Changes to a nanobody against a LytTR family regulator

The target is a LytTR family transcriptional regulator from Bacteroidota.

Target sequence, possibly a single domain: MQLGILLQQMSSKTENVKQIVIKDIDKTYFIKMDDILYCEAEGSYTKFYLTNSDPIFVSRNLRYYEDLLGPAGFFRTHHSCLVNPSKIKIYDRKTDSGTLILEGGHSIPVSQRKKEMVLQLLESRSF

Starting nanobody, numbered sequentially rather than by an antibody scheme: EVQLVESGGGVVQPGGSLRLSCVASRINFRKTEYAWYRQTPGNQRDWLATITTDSTEYYADSVKGRFTVSRDNAKNTVYLQMNSLRPEDTALYYCRDLKDGYWGQGTLVTVSS

The predicted pose of the binder on its target:
Amino acid sequence: MQLGILLQQMSSKTENVKQIVIKDIDKTYFIKMDDILYCEAEGSYTKFYLTNSDPIFVSRNLRYYEDLLGPAGFFRTHHSCLVNPSKIKIYDRKTDSGTLILEGGHSIPVSQRKKEMVLQLLESRSF
Amino acid sequence: EVQLVESGGGVVQPGGSLRLSCVASRINFRKTEYAWYRQTPGNQRDWLATITTDSTEYYADSVKGRFTVSRDNAKNTVYLQMNSLRPEDTALYYCRDLKDGYWGQGTLVTVSS
């Protein structure tokens, strides 16, 4: 099955099923966006943290996924972290830059430059 | 390879205290976040507490004020101090390596008179 055909089917008909296709060296992953907690840069690789399975590594950098997932609302909180805002449970503002706690207890840094944008995005998400 | 070993579970009366330990075999323990979870039969594992690399602590509302998470980087160990225990705290308790997703085997806590 060709990747392009799958993506067109997902975008044109099934608006309630939002998936991304992720290629690894020997595997192709079909992942629901709701299963993605956040992405982390690791060198030239990106690590996906998932709600229901072990993390996966992919050979594309974080900038690529920021561009791909940005339209779905994922945003960069730190130079190394791209977060799914629907998974945020706590925003701790006690530190200068702030920390987000996601579903499952993962802690995500918020850089000083991103602090105001993070606050605005959380308010706009109907809080 | 990462291995996590929980210990310190047991039977305790309501109002009592227990301290759980989680020893991690990890080269970069200092650079890893850890969390505690618990599970009752037929249910998903519930997040309880997280301790970050700089030892900042986060808690679920259900345990805030009664449980304290801590770490000792020299011993590669994470702790969960549980005070004012209630029968509903009876569960299998797990620690988890949040960087790579590894789980321990769990340690059973039973709170009953």

Every structure and every effect on binding described here comes from computation, not from an experiment.

The first variant carries p.Thr56Leu + p.Asp100Asn. In the starting nanobody, Thr56 of CDR2 grazes target Asp92, and Asp100 of CDR3 forms a salt bridge with target Lys47. Predicted affinity rises, and this variant becomes the template, the design on which further changes are made. Leu56 brushes target Thr95, while Asn100 only skims target Lys47 and Pro55. These light contacts do not explain the gain, and neither change can be credited alone.

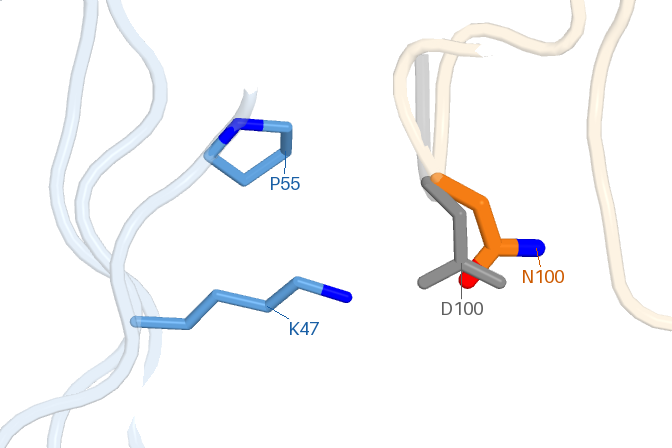
The p.Asp100Asn change, with the old side chain in gray, the new one in orange, and target Lys47 and Pro55 in blue. Each close-up shows one of several predicted models, with close polar atoms joined by dashes; the discussion ignores those that don't recur across predictions.

Next comes p.Thr50Ile + p.Tyr58Gly + p.Tyr59Trp, all in CDR2. Thr50 hydrogen-bonds to the backbone of target Gly105, Tyr58 bonds to target Asp92 and rests against Ile101, and Tyr59 grazes target Ile90. The variant scores far below the template. No reliable binding arrangement emerges; losing the Thr50 hydroxyl and the Tyr58 ring may both contribute.

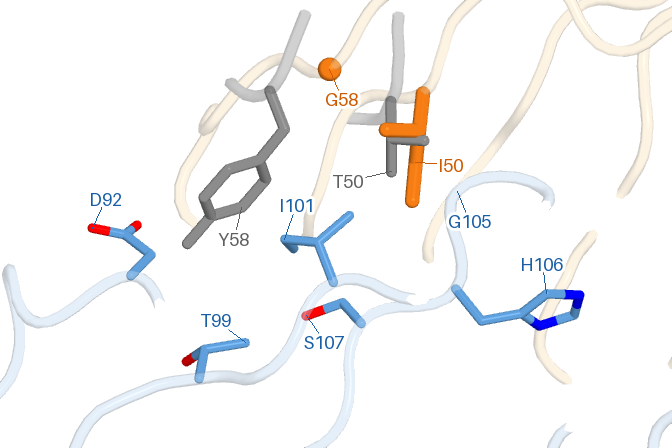
The p.Tyr58Gly + p.Thr50Ile changes near target Asp92, Ile101 and Gly105.

In CDR3, p.Leu98Val shortens a side chain that lies against target His106. Predicted affinity falls sharply, and the nanobody can no longer be placed with confidence. Valine, shorter and branched closer to the backbone, probably cannot reach the surface that leucine covers.

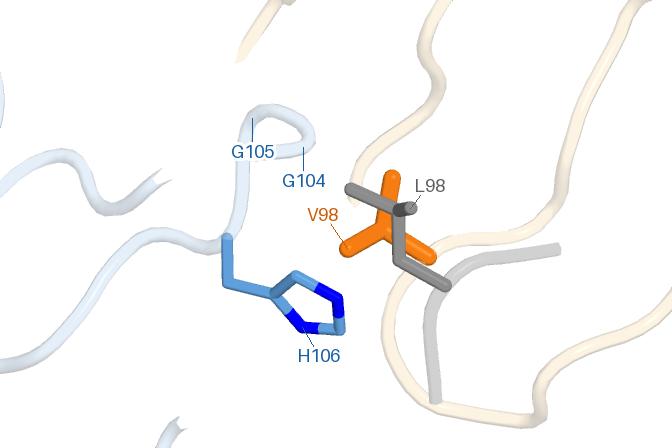
The p.Leu98Val change beside target Gly104, Gly105 and His106.

The pair p.Glu33Gln + p.Leu56Ser alters Glu33 of CDR1, which hydrogen-bonds to the backbone and side chain of target Ser107, and Leu56, which brushes target Thr95. This scores below the template. Gln33 keeps the backbone bond and rests on Ser107, while Ser56 finds no lasting partner. Elsewhere, binder Tyr58 gains contact with target Thr99, but binder Lys99 loses its salt bridge to target Glu40. Weaker polar pairing may be the cost, though either change could be responsible.

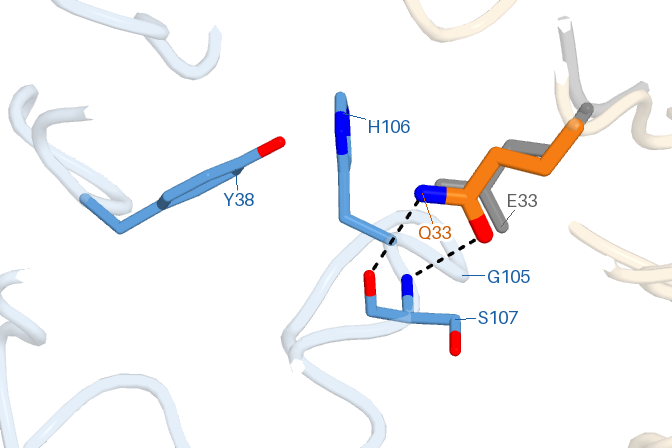
The p.Glu33Gln change with target Tyr38, Gly105, His106 and Ser107.

With p.Thr50Ser, a methyl group is removed from the CDR2 residue that sits on target Gly105 and bonds to its backbone. Predicted affinity falls. Serine preserves the same contacts, so they do not account for the result; perhaps the methyl fills space or holds the hydroxyl in position.

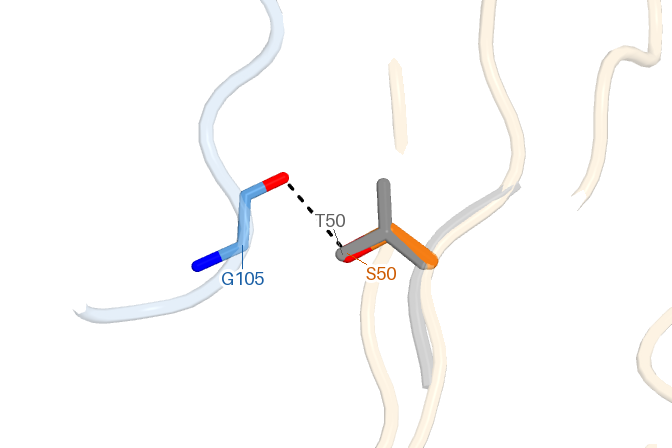
The p.Thr50Ser change next to target Gly105.

The change p.Lys99Ser replaces a CDR3 residue whose side chain pairs with target Glu40 and whose backbone bonds to target Lys47. The result scores below the template. The backbone bond survives, but short, neutral serine cannot form the salt bridge, which likely explains the drop.

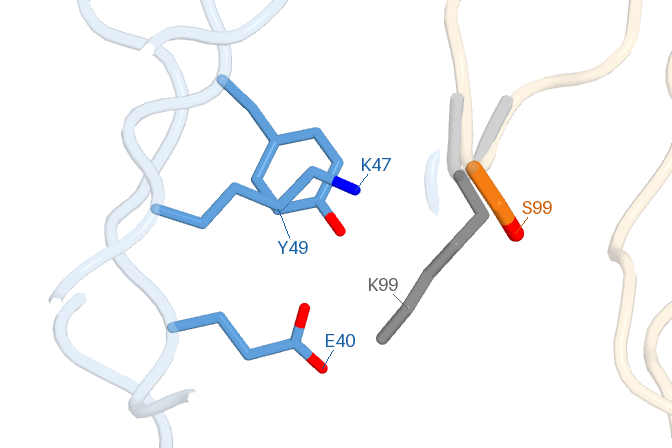
The p.Lys99Ser change among target Glu40, Lys47 and Tyr49.

Back in CDR2, p.Tyr58Phe removes the hydroxyl from a ring that bonds to target Asp92 and lies against Asp92 and Ile101. Predicted affinity rises, making this the template. Phe58 contacts target Asp92, Lys94, Thr99, Ile101 and Ser107. Binder Trp47 reaches target Ile90 and the backbone of binder Glu57 bonds to target Lys94, although binder Glu33 loses its bond to the Ser107 backbone. Freed from satisfying a hydroxyl, the ring seems to settle more fully against the target.

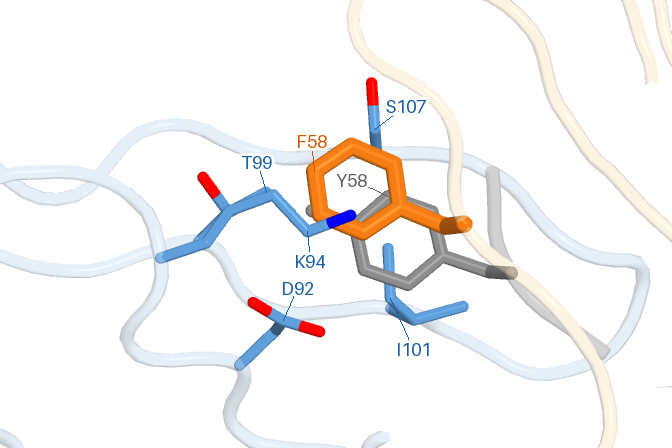
The p.Tyr58Phe change with target Asp92, Lys94, Thr99, Ile101 and Ser107.

Nearby, p.Leu56Gly removes the side chain that lightly touches target Thr95. This variant scores below the template. Gly56 makes no stable contact, and binder Phe58 loses touch with target Lys94. Glycine's flexibility may loosen the loop that presents the ring.

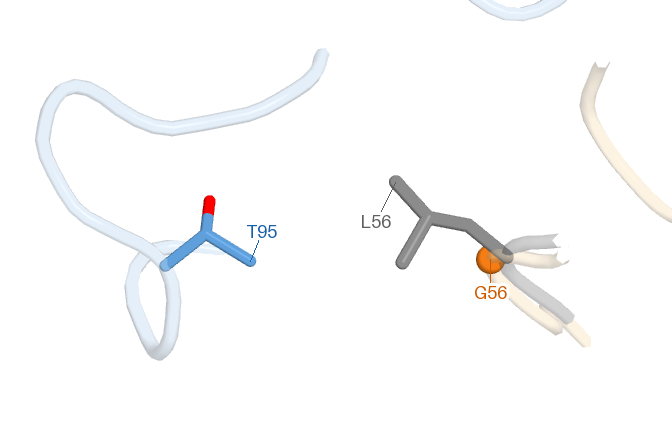
The p.Leu56Gly change beside target Thr95.

In p.Asn100Trp, a large aromatic group replaces the CDR3 residue that skims target Lys47 and Pro55. Predicted affinity falls. Trp100 merely grazes target Asp54 and Pro55, and the salt bridge from binder Lys99 to target Glu40 disappears. The bulk apparently disturbs its neighbor while adding little of its own.

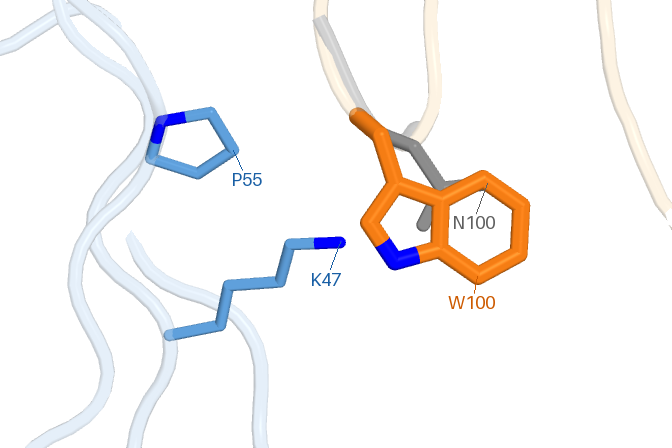
The p.Asn100Trp change near target Lys47 and Pro55.

One position along, p.Gly101Asn adds a side chain where glycine makes only faint contact with target Asp54 and Pro55. The variant scores above the template and replaces it. Asn101 hydrogen-bonds to target Asp54, a plausible source of the gain, since an amide is a good donor to a carboxylate.

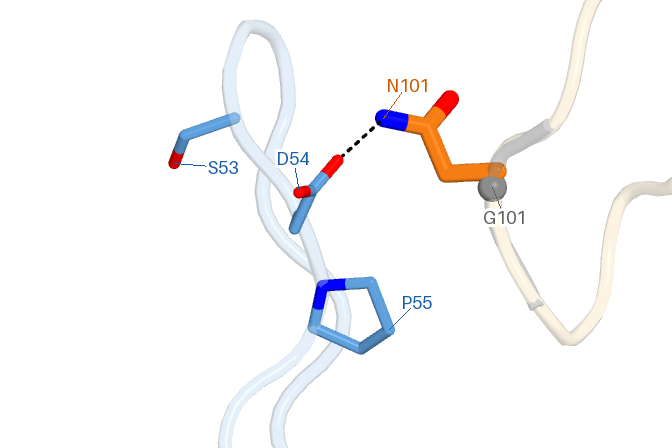
The p.Gly101Asn change with target Ser53, Asp54 and Pro55.

The change p.Glu57Asp shortens an acidic CDR2 residue whose backbone bonds to target Lys94. Predicted affinity is essentially unchanged, and the template keeps Glu57. Asp57 retains that bond and adds a salt bridge to Lys94. The new charge pair may only repay the cost of shedding water.

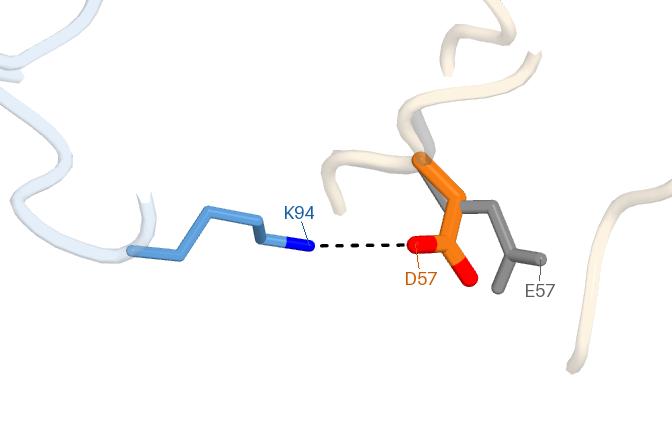
The p.Glu57Asp change next to target Lys94.

With p.Phe58Ile, a branched aliphatic side chain replaces the ring that meets target Asp92, Lys94, Thr99, Ile101 and Ser107. This scores far below the template. Ile58 reaches only Thr99 and Ile101, suggesting that the site needs the broad, flat shape of a ring as well as its hydrophobicity.

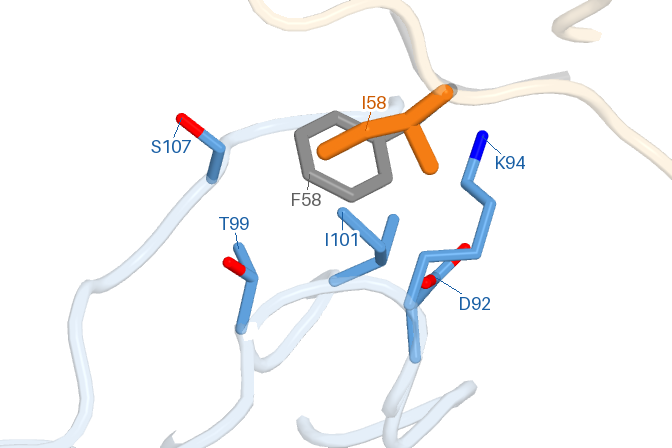
The p.Phe58Ile change among target Asp92, Lys94, Thr99, Ile101 and Ser107.

In CDR3, p.Asn101Ser exchanges the amide that bonds to target Asp54 for a hydroxyl. Predicted affinity falls. Ser101 leans on target Pro55 instead, and binder Lys99 loses a contact with target Tyr49. Serine is probably too short to reach the aspartate.

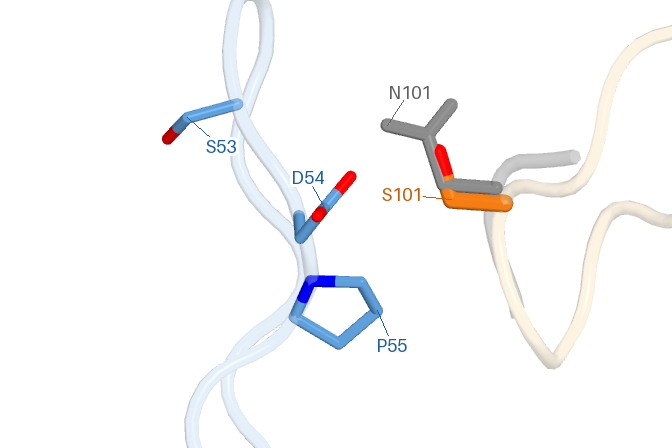
The p.Asn101Ser change beside target Ser53, Asp54 and Pro55.

The change p.Lys99Gly acts on a residue that pairs with target Glu40, lies along Tyr49 and bonds through its backbone to Lys47. The variant scores below the template. Gly99 keeps only the backbone bond, while binder Glu33 regains its bond to the backbone of target Ser107. As with serine here, the missing salt bridge is a likely cause.

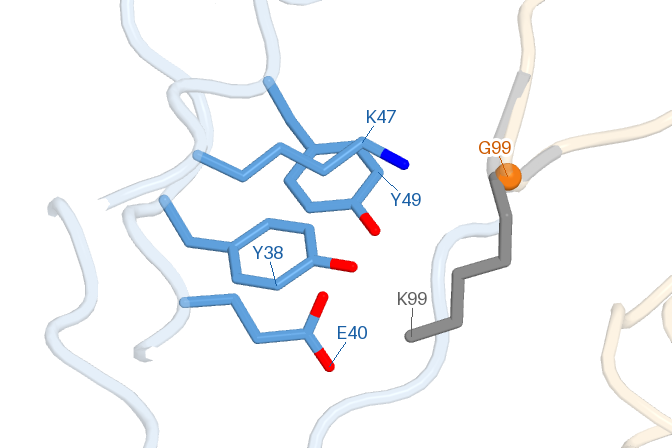
The p.Lys99Gly change with target Tyr38, Glu40, Lys47 and Tyr49.

The combination p.Phe58Ile + p.Leu98Val alters both the CDR2 ring on the patch around target Ile101 and the CDR3 leucine against target His106. Predicted affinity falls steeply, and the modelled complex has no dependable arrangement. Each change is damaging alone, and neither appears to compensate for the other.

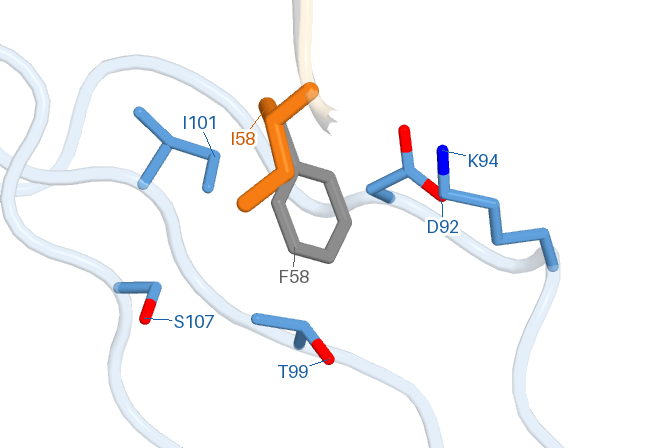
The p.Phe58Ile change, laid onto the template's pose, with target Asp92, Lys94, Thr99, Ile101 and Ser107.

Across CDR1 and CDR2 comes p.Glu33Asp + p.Thr52Asp + p.Asp54Arg. Glu33 hydrogen-bonds to target Ser107, Thr52 grazes that serine, and the binder's own Asp54 has no consistent partner. Predicted affinity rises, and all three changes enter the template. Asp33 now only brushes Ser107, while Asp52 bonds to it and sits against it, and Arg54 bonds to target Thr99. Handing the serine to CDR2 and adding arginine's long reach may both help, but their shares cannot be separated.

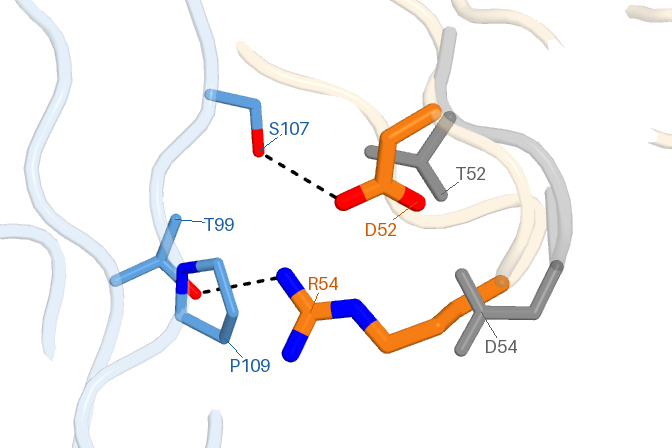
The p.Asp54Arg + p.Thr52Asp changes near target Thr99, Ser107 and Pro109.

In p.Leu98Met, a longer, unbranched side chain replaces the leucine resting on target His106. The variant scores about level with the template, so Leu98 stays. Met98 covers target Gly105 as well as His106, while binder Tyr37 loses its packing against target Gly104. Methionine seems to have the reach that valine lacks, with its gain and loss roughly cancelling.

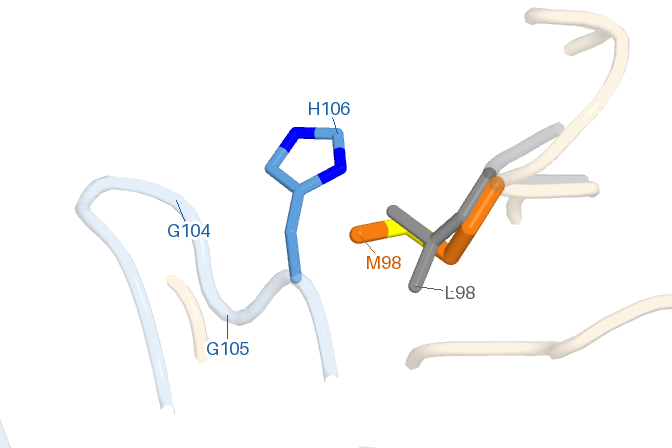
The p.Leu98Met change beside target Gly104, Gly105 and His106.

The best design overall carries p.Glu33Asp + p.Thr52Asp + p.Asp54Arg + p.Thr56Leu + p.Tyr58Phe + p.Asp100Asn + p.Gly101Asn. It scores far above the starting nanobody, and its interface is predicted with confidence.

Final sequence: EVQLVESGGGVVQPGGSLRLSCVASRINFRKTDYAWYRQTPGNQRDWLATIDTRSLEFYADSVKGRFTVSRDNAKNTVYLQMNSLRPEDTALYYCRDLKNNYWGQGTLVTVSS

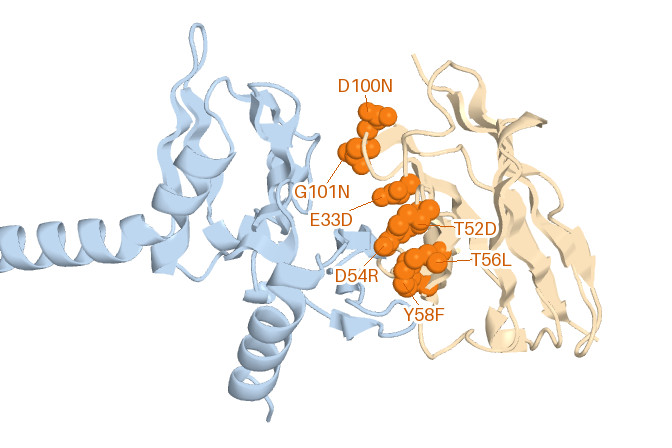
The final complex, with the target in pale blue, the binder in pale orange, and side chains that differ from the start as orange spheres.

Against this target, the predictions favor close packing on the strands bearing Ile101 and His106. Binder position 58 does best with phenylalanine, ahead of tyrosine and far ahead of isoleucine, and position 98 needs the reach of leucine or methionine. Threonine is preferred to serine at 50, facing target Gly105. The framework's Tyr37 and Trp47 contact the region around target Gly104, though neither is varied here.

Around that core, the predictions favor polar side chains that reach their partners: binder Lys99 for target Glu40, and binder Asn101 for target Asp54. Binder Asp52 and Arg54, bonding to target Ser107 and Thr99, are supported only as a set with Asp33. The binder choices to avoid are isoleucine at 58, valine at 98, glycine at 56, serine or glycine at 99 and 101, and tryptophan at 100.